Designing a nanobody against aspartate aminotransferase

Our target is a mitochondrial-like aspartate aminotransferase from Deuterostomia, possibly a single domain of it: MYSNPPLNGARIASIILNTPDLRKEWLVEVKGMADRIIGMRTQLVSNLKKEGSSHNWQHITDQIGMFCFTGLKPEQVERLTKEFSIYMTKDGRISMAGVTSGNVGYLAHAIHQVTK

Our starting binder is this nanobody: QVQLQESGGGLVQAGGSLRLSCAASGNIFRIYEMGWYRQAPGKERELVASIFGEDLPNYADSVKGRFTISRDNAKNTVYLQMNSLKPEDTAVYYCAAFRPVRDDYGRLPFLGEEYWGQGTQVTVSS

The predicted pose of the binder on its target:
């Protein structure tokens, strides 16, 4: 008997989230991601200060979600792409999930270069 | 591969309330953040509220104390309770969902996966 159609991703994810042990594991992942993002927001602002930026970047640490609204103008975003190979949305939004201790310095340097 | 369906928009008098709903379907594994954005005519799209996981909300200053975001993971649905509505809250409200990904080369993308609904109109009359 071979009539078991595969579950779609939404049904599989719903089963995971409604199973007590799997839900607990998911909540640990979420907290770990949130804590890492908070740390990276702090590090990004710190590195912008170290670069000598005269701008106020407090909004970066005031936000807590995965996306950071940098406040960059479209022409500054275009320079980030062309000069630094940094890709973000045209309205200056980036995913903090992609920011790491290995790249946060480069990101801060690039942002300073296009905003100075 | 992720579909978002908004509902609950409409016309309401100032001081009134509305509750928006956004149901997520498709491949929703590891969508850690969902939220609401809005766009008024002639303005840029702006964050209204988002929720990371089940209980880490973020609110725009203009809506703090009036709006409440919540997430029902059993239904894969996010709600925005909007109280004390003002005419300046008039906008199209978009549901969004976000997932971090790495590309095939392990590069660090600053453009994670974004999924957007088609929007629901909220109109607050004076």
């Amino acid at each position: 008997m071979y009539s078991n159609p595969p579950l779609n991703g939404a049904r599989i994810a719903s089963i995971i989230l409604n199973t007590p042990d799997l839900r607990k594991e998911w909540l640990v992942e979420v907290k770990g991601m949130a804590d890492r993002i908070i740390g990276m927001r702090t590090q990004l602002v710190s590195n912008l200060k170290k670069e000598g930026s005269s701008h106020n970047w407090q909004h970066i640490t005031d936000q807590i979600g995965m996306f950071c609204f940098t406040g960059l103008k479209p022409e500054q975003v275009e320079r980030l792409t062309k000069e630094f190979s940094i890709y973000m949305t045209k309205d200056g939004r980036i995913s903090m999930a992609g920011v790491t201790s290995g790249n946060v310095g480069y990101l801060a340097h690039a942002i300073h270069q296009v905003t100075k | 591969q992720v579909q978002l369906q908004e509902s609950g928009g409409g016309l309401v008098q100032a001081g009134g309330s509305l509750r928006l709903s956004c149901a997520a379907s498709g491949n929703i594994f590891r969508i850690y953040e969902m939220g609401w954005y809005r766009q008024a005519p002639g303005k840029e799209r702006e964050l209204v509220a988002s929720i990371f996981g089940e209980d880490l909300p973020n609110y725009a200053d203009s809506v703090k104390g009036r709006f409440t975001i919540s997430r029902d993971n059993a239904k894969n649905t996010v709600y925005l309770q909007m109280n004390s509505l003002k005419p300046e809250d008039t906008a199209v409200y978009y549901c969004a969902a976000f997932r971090p990904v790495r590309d095939d080369y392990g590069r660090l993308p600053f453009l994670g996966e974004e999924y957007w609904g088609q929007g629901t109109q909220v109109t607050v009359s004076s």

Residues are numbered sequentially along each chain, not by an antibody scheme. All the structures are computed, and every effect on binding is an estimate that no experiment has tested.

The site has a helical side and a side made of strands and loops. In the starting model, the binder's CDR1 and CDR2 lie along the target helix bearing W26, E29, V30 and M33, and reach the loop from I64 to M66. CDR3 covers target M66 and F67 and extends toward I86 to T89 and R93 to V99. Each variant is built on the running best and compared with it.

1. We begin with N58D in CDR2 and P109L in CDR3, and the variant ranks far worse. Binder N58 originally rests against target I64, while P109 only grazes target S95 and G98. The mutant cannot be placed reliably on the target, so we have no new contacts to interpret. The starting design remains the running best.

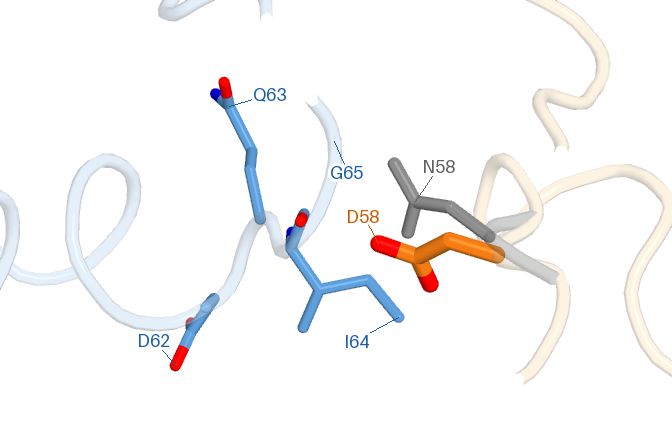
N58D near target D62 to G65, overlaid on the earlier pose, with the old side chain gray, the new one orange and target residues blue. Only one of the repeated predictions is pictured each time, with dashes for its possible hydrogen bonds; the text goes by what most predictions agree on, which may be fewer bonds.

2. Pairing P109L with R30G in CDR1 is predicted to be strongly deleterious. Glycine removes the side chain that forms a salt bridge with target E29, a plausible cost. But again the model finds no trustworthy arrangement, and we cannot apportion blame. Neither mutation is kept.

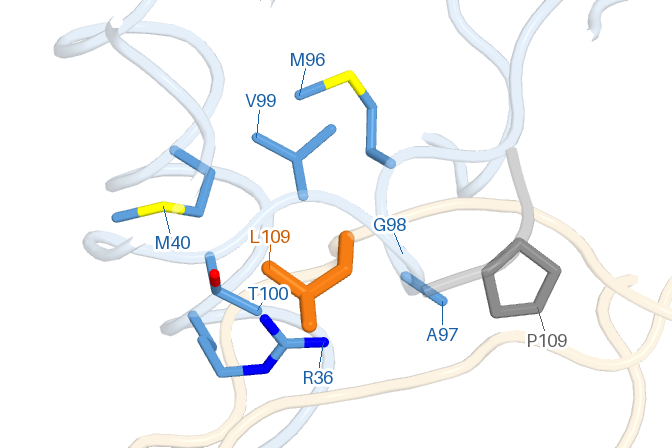
P109L near target R36 and M96 to T100, overlaid on the earlier pose.

3. With L108Y and G112A, both in CDR3, the modelled interface improves greatly. Binder L108 only skims target G98, whereas tyrosine lies against target M33 and A97, and binder P100 now reaches M33 too. Position 112 stays in light contact, and binder N73 lets go of target L17. An aromatic ring covering nonpolar surface is the likelier source of the gain, though the two mutations are not separated. This becomes the running best.

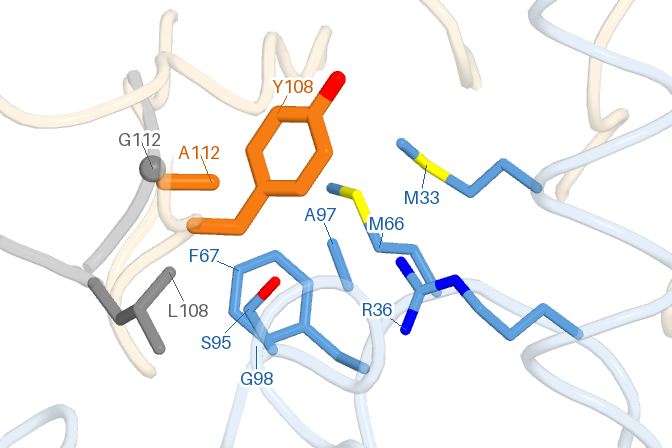
L108Y and G112A with target M33, M66, F67, S95 and A97, the old binder overlaid on the new pose.

4. Now P109L comes alone, and it ranks better. Proline's glancing contacts give way to a backbone hydrogen bond with target G98, and binder P100 gains contact with target A97. Leucine has the amide hydrogen and backbone freedom that proline lacks, which may help the loop settle. Its earlier failures came with other mutations and a different CDR3, so context seems to matter. We carry it forward.

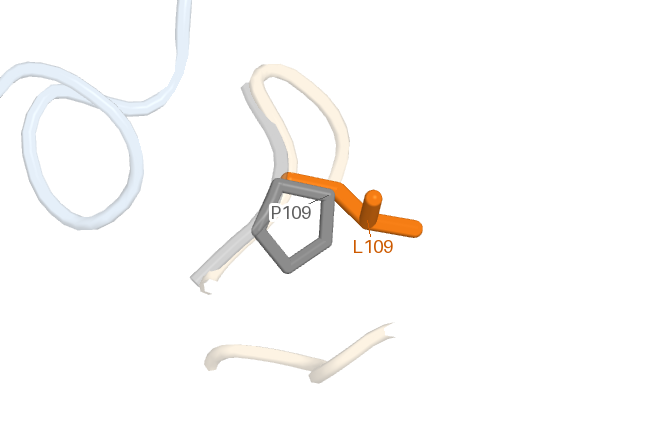
P109L, with no target residue close enough to be drawn.

5. F52Y in CDR2 together with Y108P is predicted to be neutral. Tyrosine at binder position 52 adds hydrogen bonds to the backbone of target G65 and M66 but gives up V30 and I37. Proline at 108 trades target M33 and A97 for G98. New polar bonds may be offsetting lost nonpolar contact. The running best is unchanged.

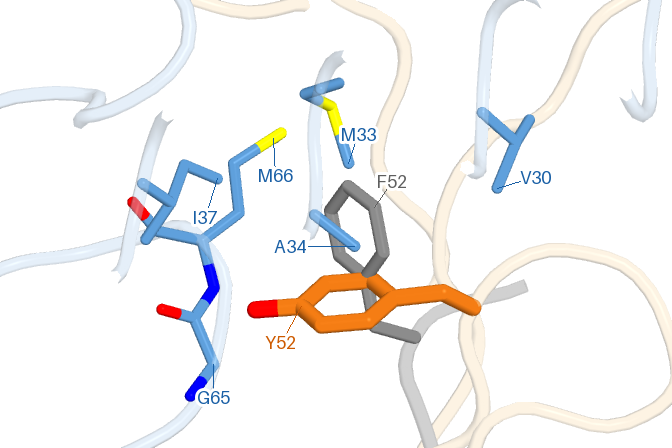
F52Y among target V30, M33, A34, I37, G65 and M66.

6. N58D returns, this time with F98V in CDR3, and the result is expected to be a stronger binder. Aspartate stays against target I64 but loses the backbone hydrogen bond that asparagine makes there in the running best. Valine keeps phenylalanine's partners, target M66 and F67, while binder P100 loses target A97. These contacts do not explain the gain, although they suggest that a small hydrophobe suffices at 98. Both mutations join the running best.

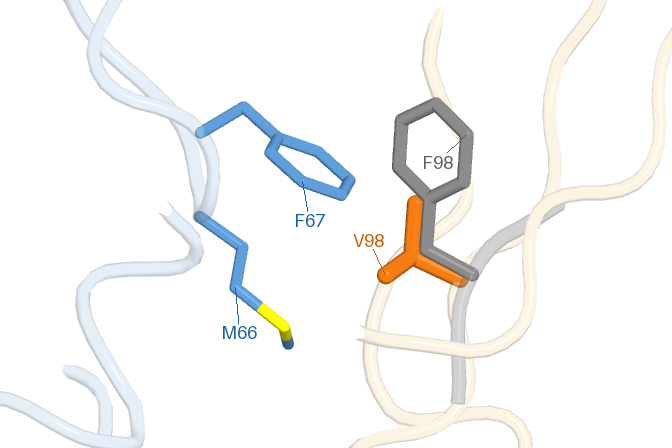
F98V beside target M66 and F67.

7. With F29L and E33H in CDR1, the modelled interface deteriorates sharply. Neither residue at binder position 29 holds a steady contact. Histidine at 33 still touches target M66, but loses glutamate's hydrogen bond to that backbone and its contact with G65. The nanobody shifts, and despite new contacts elsewhere, binder Y32 loses target W26, V30 and its hydrogen bond to E29. E33H is the more obvious suspect, but F29L could alter the loop's shape. We keep neither.

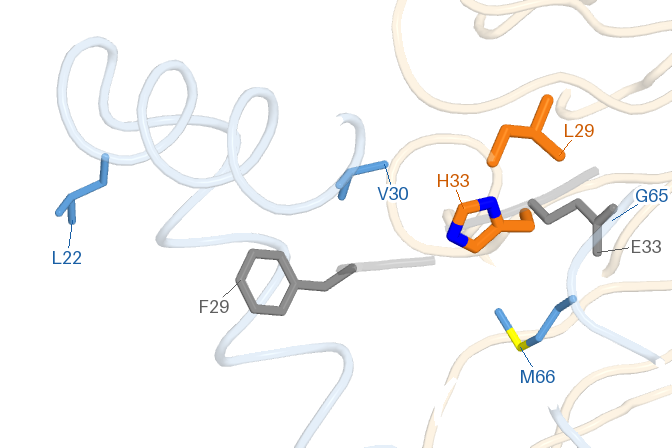
E33H and F29L with target L22, V30, G65 and M66.

8. G53L, a single mutation in CDR2, ranks far worse and is dropped. Glycine sits lightly against target W26 and V30. Leucine makes fuller contact with V30, but the neighbouring binder residue E54 loses target L27. The extra bulk may displace the loop from the helix.

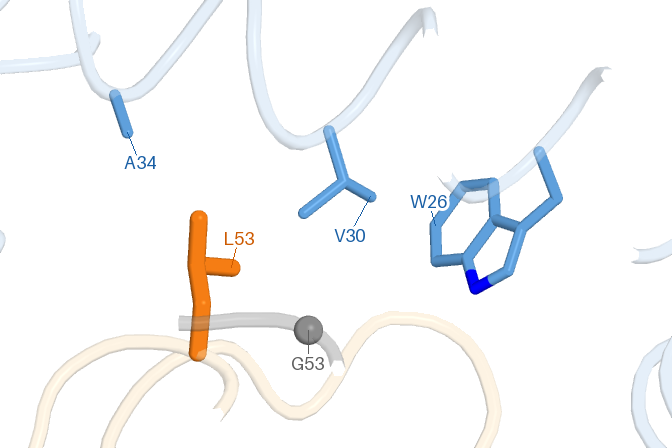
G53L facing target W26, V30 and A34.

9. At the same position, G53K is expected to give a much weaker binder. Lysine lies against target W26 and V30, while binder F52 loses target G65. A hydrophobic and a charged side chain have now both added contact and both done badly. That suggests the loop needs glycine's small size or unusual backbone freedom, and G53 stays.

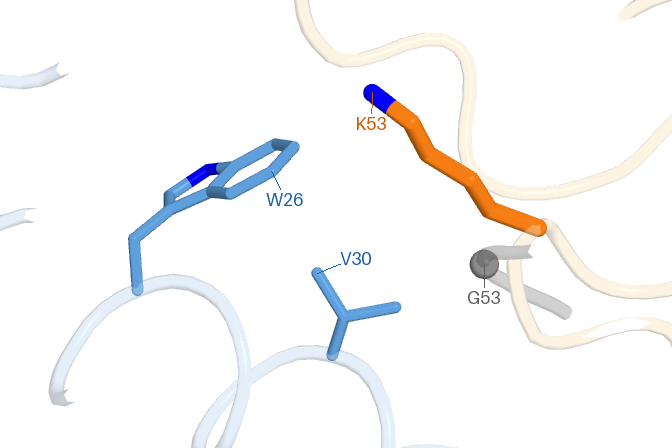
G53K facing target W26 and V30.

10. L56M, further along CDR2, leaves the ranking about where it is. Leucine touches target K31, and methionine keeps that contact while also reaching V30. Either nonpolar side chain appears to suit this spot, and the added contact brings no clear benefit. The running best retains leucine.

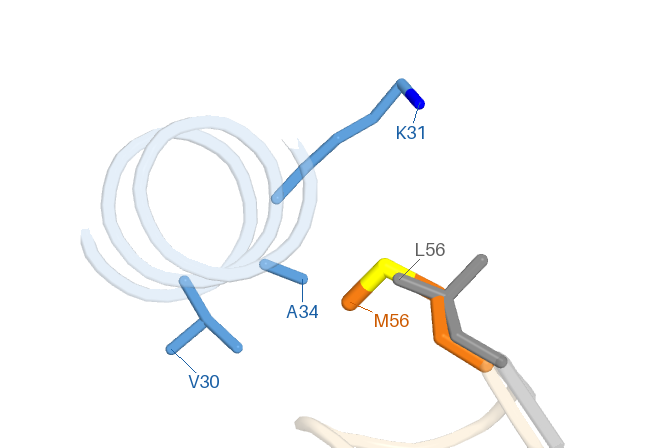
L56M beside target V30, K31 and A34.

11. F110M and E114Q in CDR3 are predicted to be deleterious. Binder F110 nestles among target I86, I94, G98, V99, N103 and L107. Methionine preserves the backbone hydrogen bond to target S95 but no longer reaches I86 or N103. Glutamine at 114 stays against target F67 and reduces the salt bridge with R93 to a hydrogen bond. Poorer filling and lost charge pairing could each contribute, and the pair is discarded.

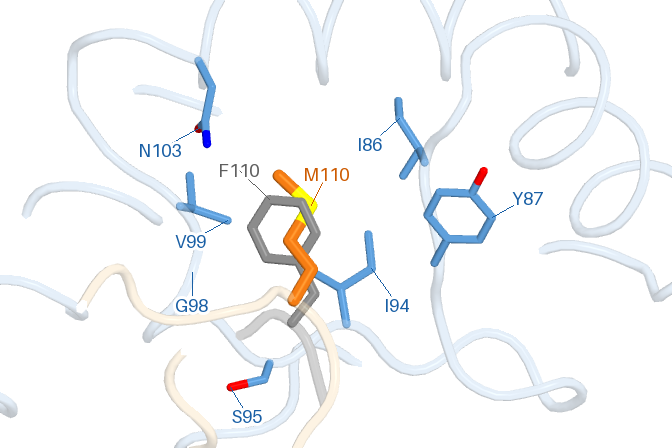
F110M among target I86, Y87, I94, S95, G98, V99 and N103.

12. F52G makes the modelled interface deteriorate badly. The phenyl ring spans target V30, A34 and I37 on the helix and G65 and M66 on the loop, while glycine holds no steady contact. The binder moves, and its Y32 again loses target W26, V30 and the bond to E29. This single mutation suggests that the ring anchors the region, so F52 stays.

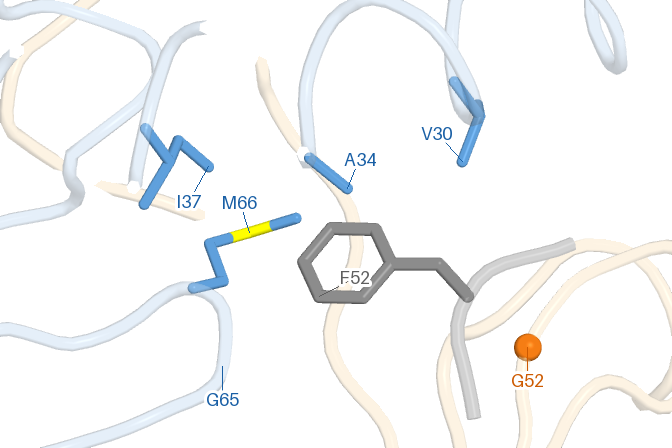
F52G with target V30, A34, I37, G65 and M66.

13. Y108M with L111Y, both in CDR3, ranks far worse. In the running best, Y108 covers target M33 and A97, and L111 lies along target Y87, M88 and T89. The variant has no dependable placement. Since position 108 has already accommodated proline in another pair, the bulkier tyrosine at 111 is a reasonable but unproven suspect. Neither is adopted.

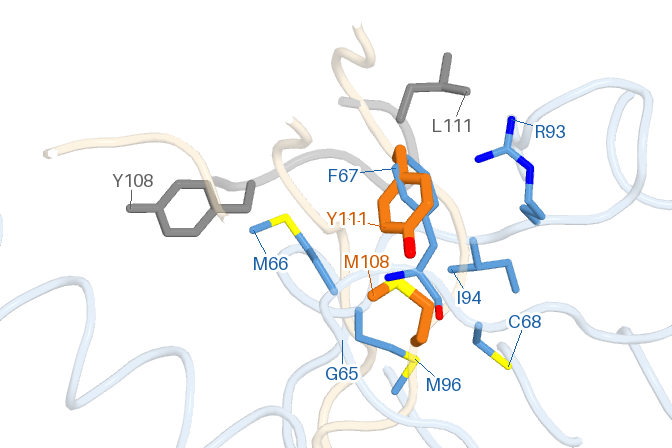
L111Y and Y108M near target G65 to C68, R93, I94 and M96, overlaid on the earlier pose.

14. For F52W and F110R, the prediction is a far weaker binder. Both replace rings with extensive target contacts, and the resulting complex is too uncertain to read. Tryptophan may crowd the space between helix and loop, and arginine would bring charge into the largely hydrophobic pocket around target I94 and L107. The running best stands.

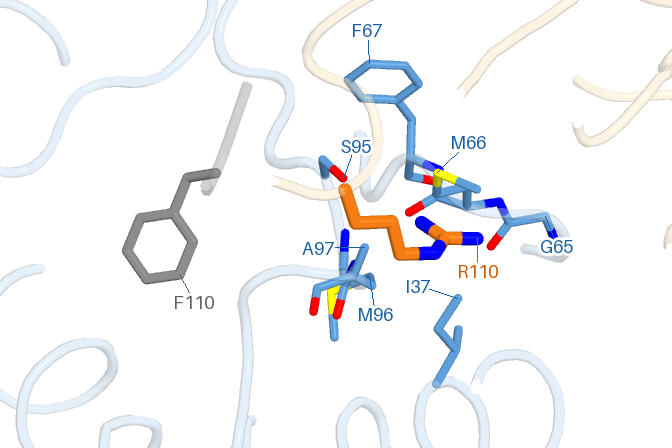
F110R near target I37, G65 to F67 and S95 to A97, overlaid on the earlier pose.

15. Y59L in CDR2 and A112T in CDR3 are together predicted to be highly deleterious. Tyrosine and leucine alike only brush target I64, and threonine keeps alanine's contact with target F67 while adding S95. The contacts offer no clear explanation. Threonine may be too bulky here, or Y59 may support the nanobody's own structure. Both are set aside.

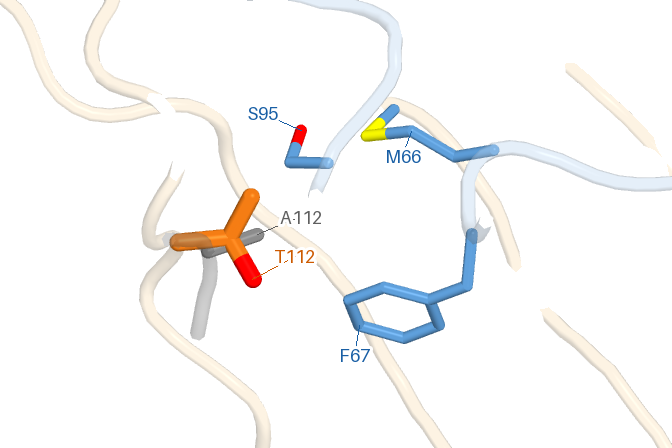
A112T beside target M66, F67 and S95.

16. With I31E in CDR1 and V98Q in CDR3, the ranking falls steeply. Binder position 31 loses its faint contact with target W26, and glutamine at 98 keeps target F67 but loses M66. Although CDR2 gains contacts along the helix, binder Y32 loses target W26, V30 and the bond to E29. Either polar replacement may be poorly suited to its nonpolar neighbours, and we keep neither.

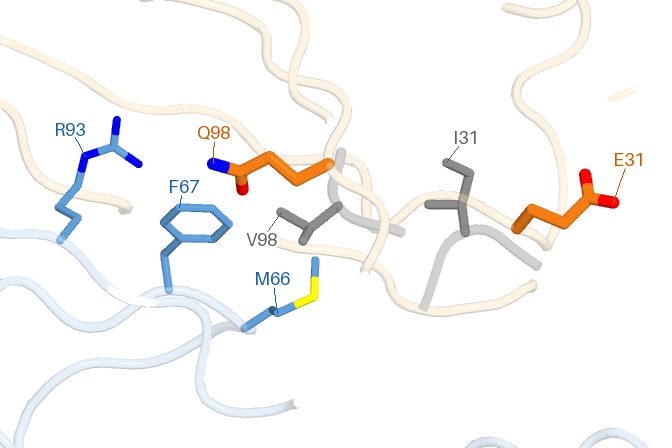
V98Q and I31E with target M66, F67 and R93.

17. F29M in CDR1, combined with Y59L, ranks far worse. Binder position 29 has no steady contact before or after, and 59 still only grazes target I64. Yet the nanobody shifts, its Y32 loses the same helix contacts, and its R30 comes near the like-charged target R23. Positions 29 and 59 have each now changed in two poor variants, hinting at structural roles, though neither is tested alone. The running best is unchanged.

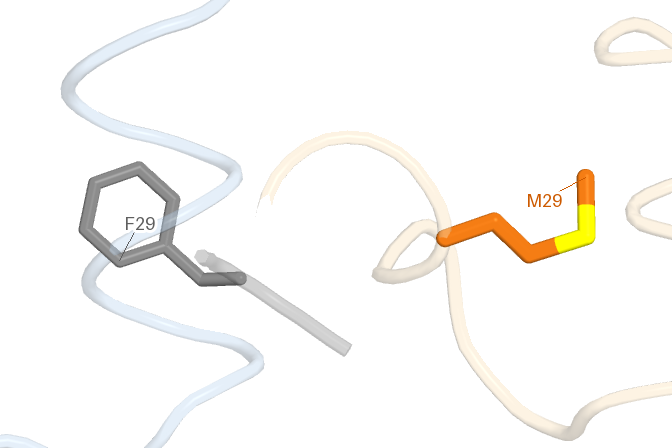
F29M with the old binder overlaid on the new pose and no target residue close enough to be drawn.

The best design overall is variant 6, which carries N58D, F98V, Y108 from L108Y, P109L and G112A. It ranks far better than the start, and its interface is predicted with confidence.

Its sequence is: QVQLQESGGGLVQAGGSLRLSCAASGNIFRIYEMGWYRQAPGKERELVASIFGEDLPDYADSVKGRFTISRDNAKNTVYLQMNSLKPEDTAVYYCAAVRPVRDDYGRYLFLAEEYWGQGTQVTVSS

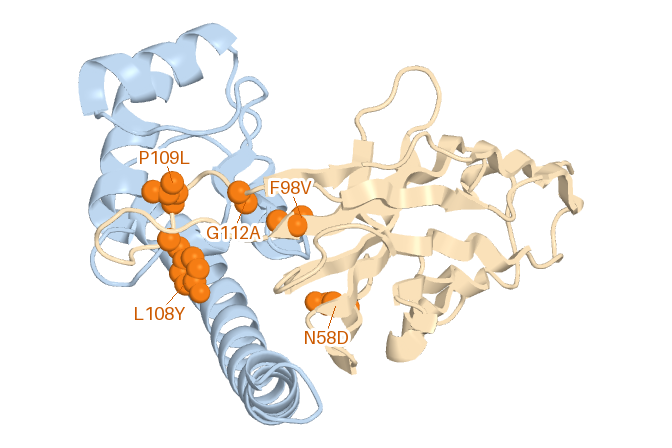
The whole final complex, with the target pale blue, the binder pale orange and the side chains that differ from the start as orange spheres.

So what does this target want? On its helical side, the predictions favor an aromatic ring at binder position 52, bridging helix and loop, with glycine beside it at 53. They favor keeping Y32 against target W26 and V30 and hydrogen-bonded to E29, since several of the poorest variants lose that arrangement. Around it, binder R30 and E54 pair with target E29 and R23, and binder E33 bonds to the backbone of target M66.

In CDR3, the predictions favor mostly nonpolar side chains: valine at 98 and alanine at 112 against target F67, tyrosine at 108 over target M33 and A97, and leucine at 109 in that setting. Binder F110 fills the pocket around target I94 and L107, L111 lies along target Y87 to T89, and E114 supplies a negative charge for target R93. Much of this evidence comes from paired mutations, so individual preferences are tentative.

The clearest things to avoid in these models are removing the ring at 52 and adding bulk at 53. Polar or charged replacements at 31, 98 and 110 also call for caution, as do changes to F29 and Y59, even though those two have little or no contact with the target.